The binder covered a mostly helical face of the target, a DUF4404 family protein from Desulfobacterales, where hydrophobic side chains lay among lysines and glutamates. It was an 80-residue minibinder that presented a β-sheet and its loops to this face. Every structure and outcome here was computed, and none was measured.

Target sequence: MLKHTLEKIETKIKYSPNIPKDKKKEYFELLNELNADINELSKTQKETAESIKGFTKISAHEATRDQIDPNLVRISLEGLSSSVKELHASYPKLVNTVNSICSFLSKIGI

Starting binder: MEVRREDDDILRIEIEVDGYRFTLLAVRVDDEIGEWEAVFVFARGGGIHVRRGNAKSEEEAVREAERIAREAARELEAEQ

The first mutant combined D7E and I10G. Binder D7 had formed a salt bridge with target K12, and I10 had rested against target I58 and H61. Predicted binding deteriorated sharply versus the starting design, and no reliable pose emerged. Glycine removes a hydrophobic side chain and tends to loosen a strand, but D7E may also have contributed.

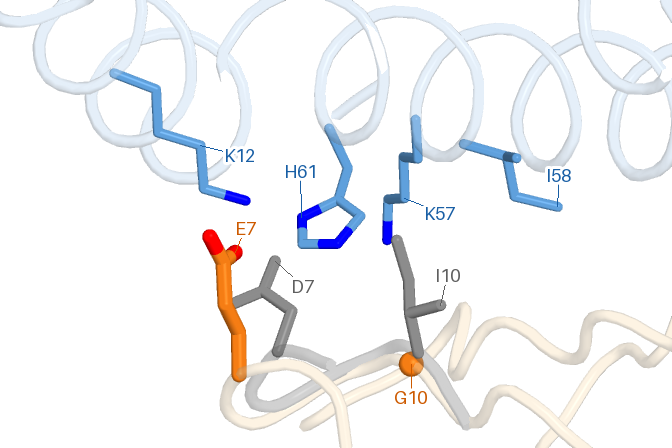
D7E and I10G laid onto the earlier pose near target K12, K57, I58 and H61, with old side chains gray, new ones orange and target residues blue. In every panel, a dashed line is a polar contact in that particular model; the discussion ignores those that don't recur across predictions.

Next came E6T and V29R. Binder E6 had hydrogen-bonded to target H61 and paired with R65, while V29 had touched target E50 and made a backbone hydrogen bond to K53. The pair was predicted to be detrimental, and its placement was uncertain. Threonine could not have kept the salt bridge, and arginine may have been unwelcome near the target's lysines.

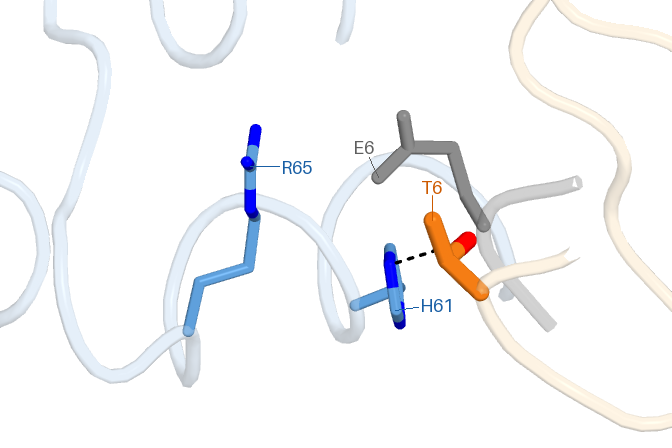
E6T beside target H61 and R65.

D31Y and I48V replaced a binder aspartate paired with target K57 and an isoleucine lying against target E78. The expected effect on affinity was unfavorable. There was no trustworthy pose to inspect, but losing a charge pair and trimming a contacting side chain could each have hurt.

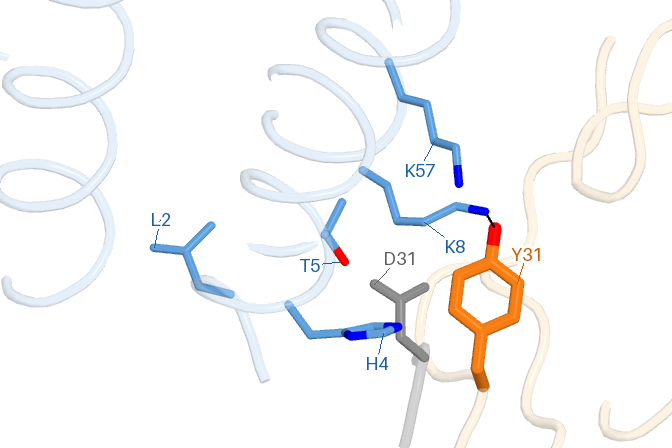
D31Y near target L2, H4, T5, K8 and K57.

E6N and V29I revisited the binder residues contacting target H61 and R65, and E50 and K53. Following these substitutions, predicted binding was reduced, again without a dependable pose. Both mutants at position 6 had removed its negative charge, a plausible cause, though both had also altered V29.

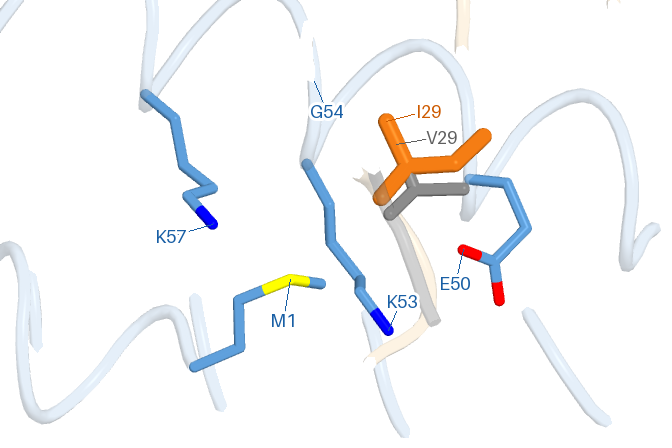
V29I near target M1, E50, K53, G54 and K57.

D31T was paired with R52A. Binder D31 had bridged to target K57, and R52 had lain along target E47 and S51, hydrogen-bonding to the E47 backbone. Modelled binding afterwards was weaker, and the docking was unresolved. Alanine could offer neither arginine's reach nor its side-chain hydrogen bond, which may have mattered.

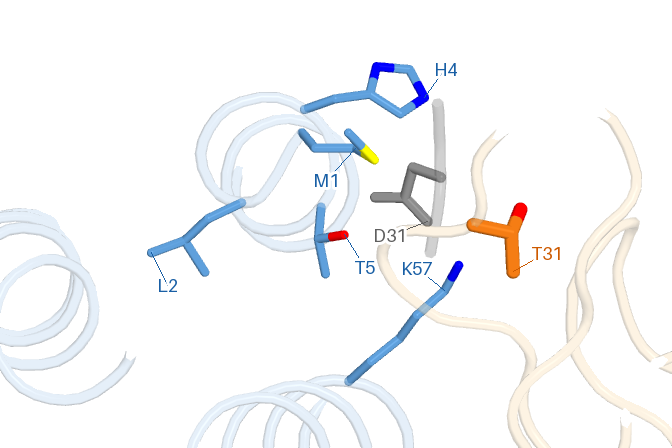
D31T near target M1, L2, H4, T5 and K57.

In the E37L and G53A mutant, the old glutamate had only grazed target E50, and the glycine had lacked any lasting contact. Adding these substitutions was predicted to make binding tighter, and both were carried forward. L37 settled against target S51 and binder N54 gained a hydrogen bond to E50, although D31 lost its bridge to K57. Removing an acid near E50 probably eased repulsion, while A53, still away from the target, may have steadied its strand.

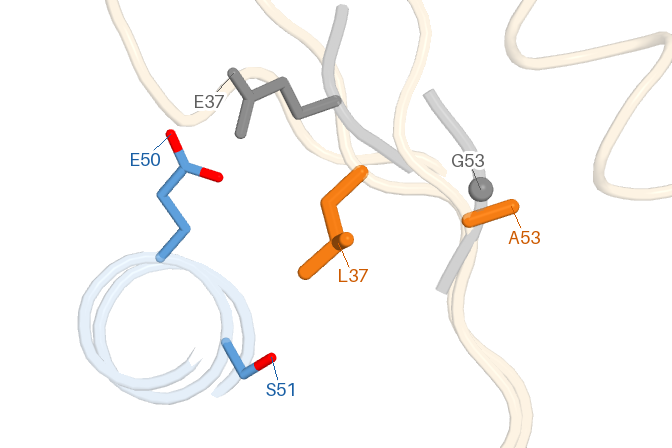
E37L and G53A, with target E50 and S51.

D8E and V39F changed binder residues that had paired with target K8 and touched target F55, respectively. Predicted binding improved over the best design so far, and both stayed. E8 kept the salt bridge, while F39 reached S51 as well as F55. Elsewhere, binder E6, D7 and T23 gained contact with target L72, H61 and I75, respectively. The larger ring plausibly filled space that valine had left, though it was not tested alone.

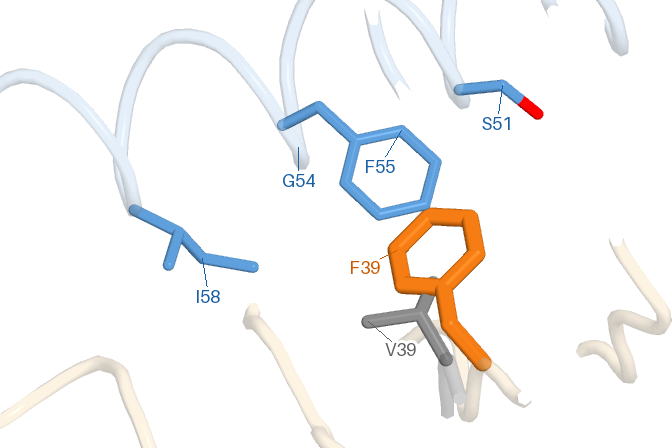
V39F among target S51, G54, F55 and I58.

Then came N54R and E77K. Binder N54 had hydrogen-bonded to target E50, whereas E77, in the binder's helix, had no regular partner. The pair was predicted to be highly beneficial and joined the best design so far. R54 formed salt bridges with target E47 and E50, and binder V41 gained contact with E78 and G79. A long, positive side chain at this acidic patch seemed the likeliest explanation, although K77, which stayed off the interface, could have helped indirectly.

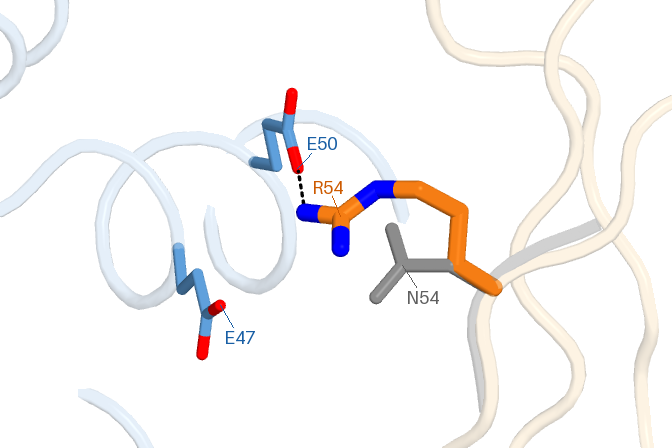
N54R with target E47 and E50.

D7E was next combined with F42Y. By now binder D7 bridged both target K8 and K12 and touched H61, while F42 made no consistent contact. The predicted effect on affinity was strongly detrimental. E7 kept K12 and H61 but lost K8, and binder E6 and T23 came away from target L72 and I75. The longer acid may have fitted poorly between the lysines, or the added hydroxyl may have disturbed the binder's fold.

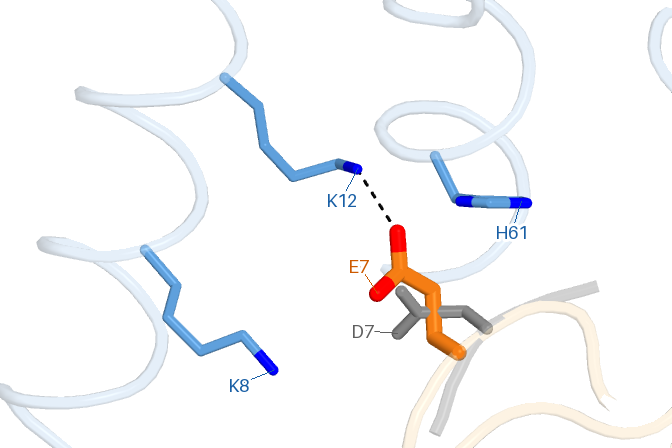
D7E near target K8, K12 and H61, in the mutant with F42Y.

Another mutant joined D7E, at that same lysine-facing position, to R21P, whose arginine had not engaged the target. Following these substitutions, modelled binding was greatly reduced. The K8 bridge disappeared again, as did binder V41's contact with target E78. Proline lacks the backbone NH used in strand pairing, so it offered a second possible cause.

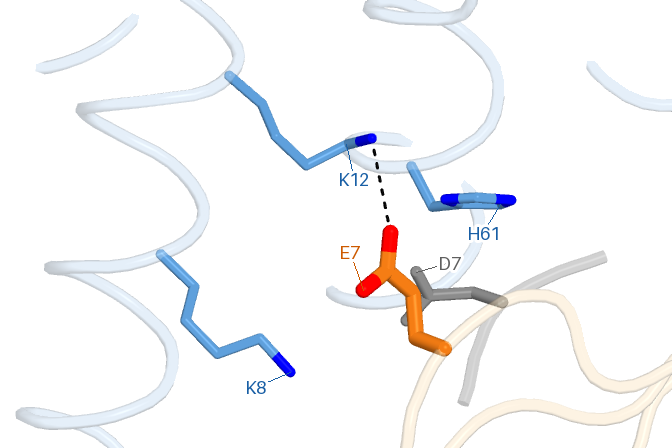
D7E near target K8, K12 and H61, in the mutant with R21P.

D7E was also tried with R28L, where binder R28 had made a backbone hydrogen bond to target K57. Binding afterwards was predicted to be much weaker. L28 kept that bond and E7 added one to H61, but the K8 bridge was lost, along with binder I48's backbone bond to target S82. The recurring loss of K8 suggested that aspartate's shorter reach suited position 7, although D7E was never isolated.

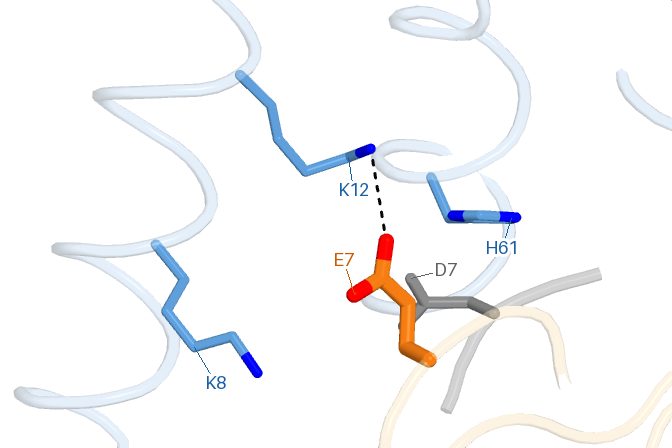
D7E near target K8, K12 and H61, in the mutant with R28L.

D9N and I10K altered the binder's salt bridge to target K57 and its contact with I58 and H61. Adding them was expected to make binding far weaker, and no convincing pose was found. Neutralizing the acid and putting a positive charge against I58, near K57, probably suited neither spot.

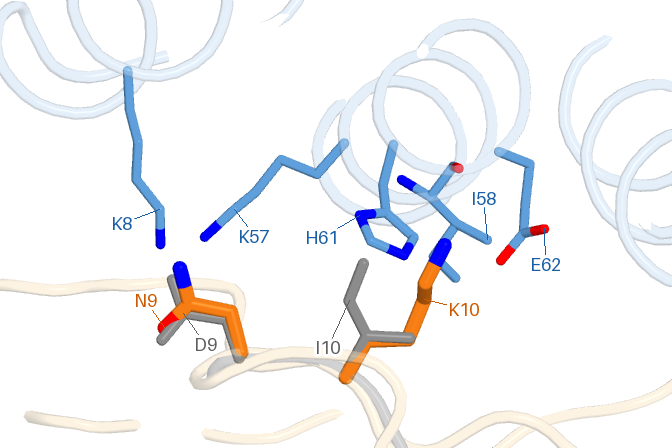
I10K and D9N laid onto the earlier pose near target K8, K57, I58, H61 and E62.

L25F and F39Y enlarged central binder residues: L25 had touched target I58 and I75, and F39 had covered S51, G54 and F55. Predicted binding deteriorated markedly versus the best design so far. Y39 hydrogen-bonded to the backbone of E50 and S51, but F25 lost I75 and the whole pose shifted. The extra bulk may have displaced the sheet, outweighing the new bonds.

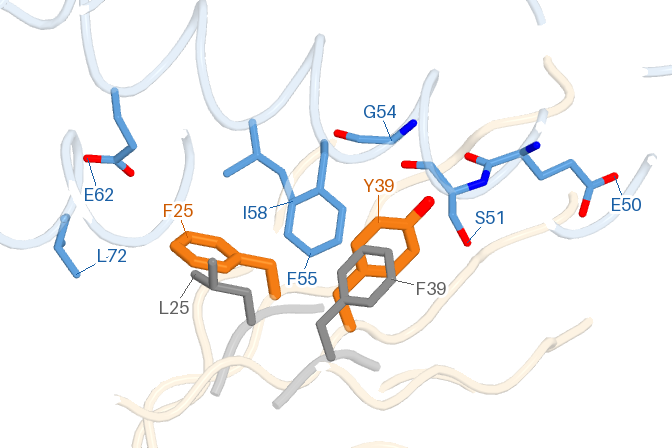
F39Y and L25F near target E50, S51, G54, F55, I58, E62 and L72.

L37Y came with H49V. Binder L37 now lay against target E50, and H49 only brushed target S82. The pair was predicted to be very detrimental. Y37 still touched E50 and V49 had no stable contact, but binder R54 lost its bridge to E50. Tyrosine may have crowded that charge pair, though valine's part was unclear.

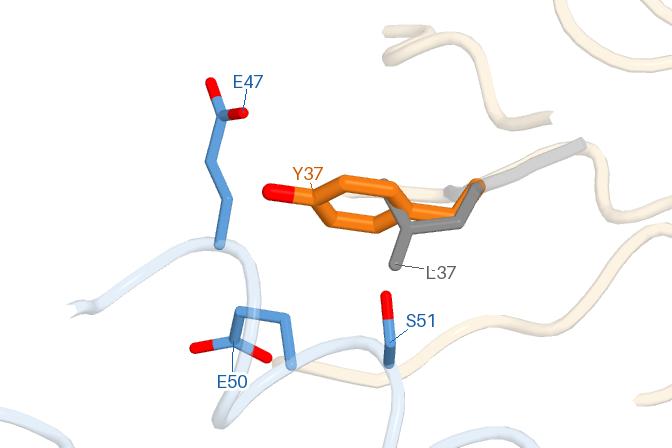
L37Y near target E47, E50 and S51.

L37K and F39L replaced the binder residues touching target E50 and the S51, G54 and F55 patch. The computed effect on affinity was a large loss. K37 bridged to E47 and E50, but L39 retained only F55, and binder contacts with H61, L72 and I75 were rearranged or lost. The added salt bridges apparently could not make up for the missing ring.

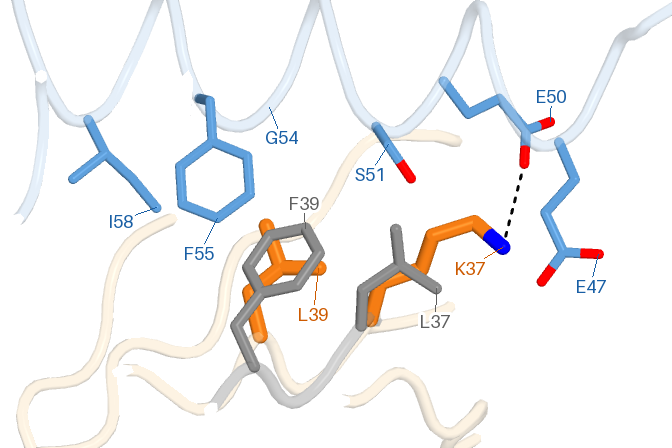
F39L and L37K near target E47, E50, S51, G54, F55 and I58.

In the D31E and L37V mutant, the old aspartate had touched target L2 and hydrogen-bonded to T5, and the leucine had leaned on target E50. Following these substitutions, predicted binding was essentially unaltered, and they were not kept. E31 preserved the T5 bond and traded L2 for H4, while V37 only skimmed E50. Both positions seemed to tolerate conservative changes.

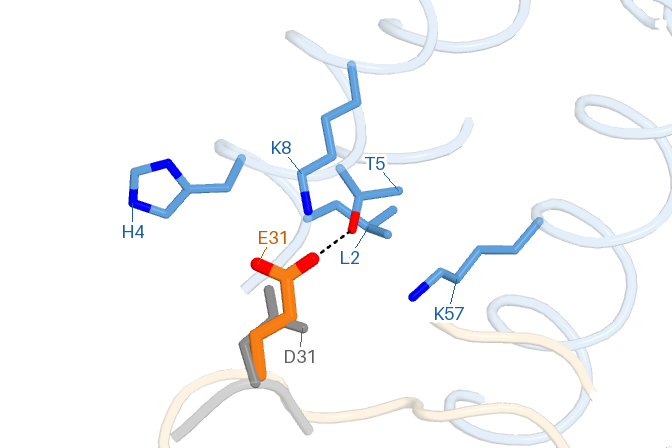
D31E near target L2, H4, T5, K8 and K57.

The best design overall carried D8E, E37L, V39F, G53A, N54R and E77K. It was predicted to bind far better than the start, with a confidently modelled interface.

Final binder: MEVRREDEDILRIEIEVDGYRFTLLAVRVDDEIGEWLAFFVFARGGGIHVRRARAKSEEEAVREAERIAREAARELKAEQ

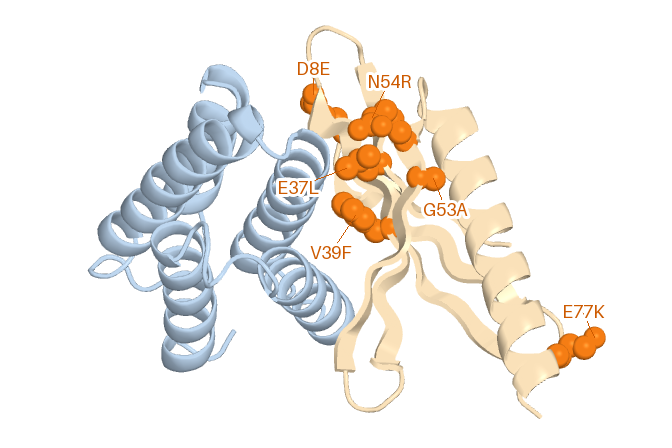
The final complex, with the target pale blue, the binder pale orange and the substituted side chains as orange spheres.

For this target, the predictions favored a closely fitted hydrophobic center. Binder I10, L25 and V27 covered target I58, V41 and V50 met F55, and phenylalanine at 39 spanned S51, G54 and F55. Around that center they favored complementary charges. Binder acids at 6 through 9 faced target R65, K8, K12 and K57, with aspartate preferred at 7. Arginines at 52 and 54 served the E47 and E50 patch, with a modest aliphatic residue beside them at 37.

Because substitutions came in pairs, these preferences remained inferences. The predictions argued against glycine or lysine at binder position 10, aromatic bulk at 25 or 37, tyrosine or leucine at 39, and stripping the charge from 6, 9 or 52. New hydrogen bonds or salt bridges did not rescue predicted binding when the central fit was disturbed.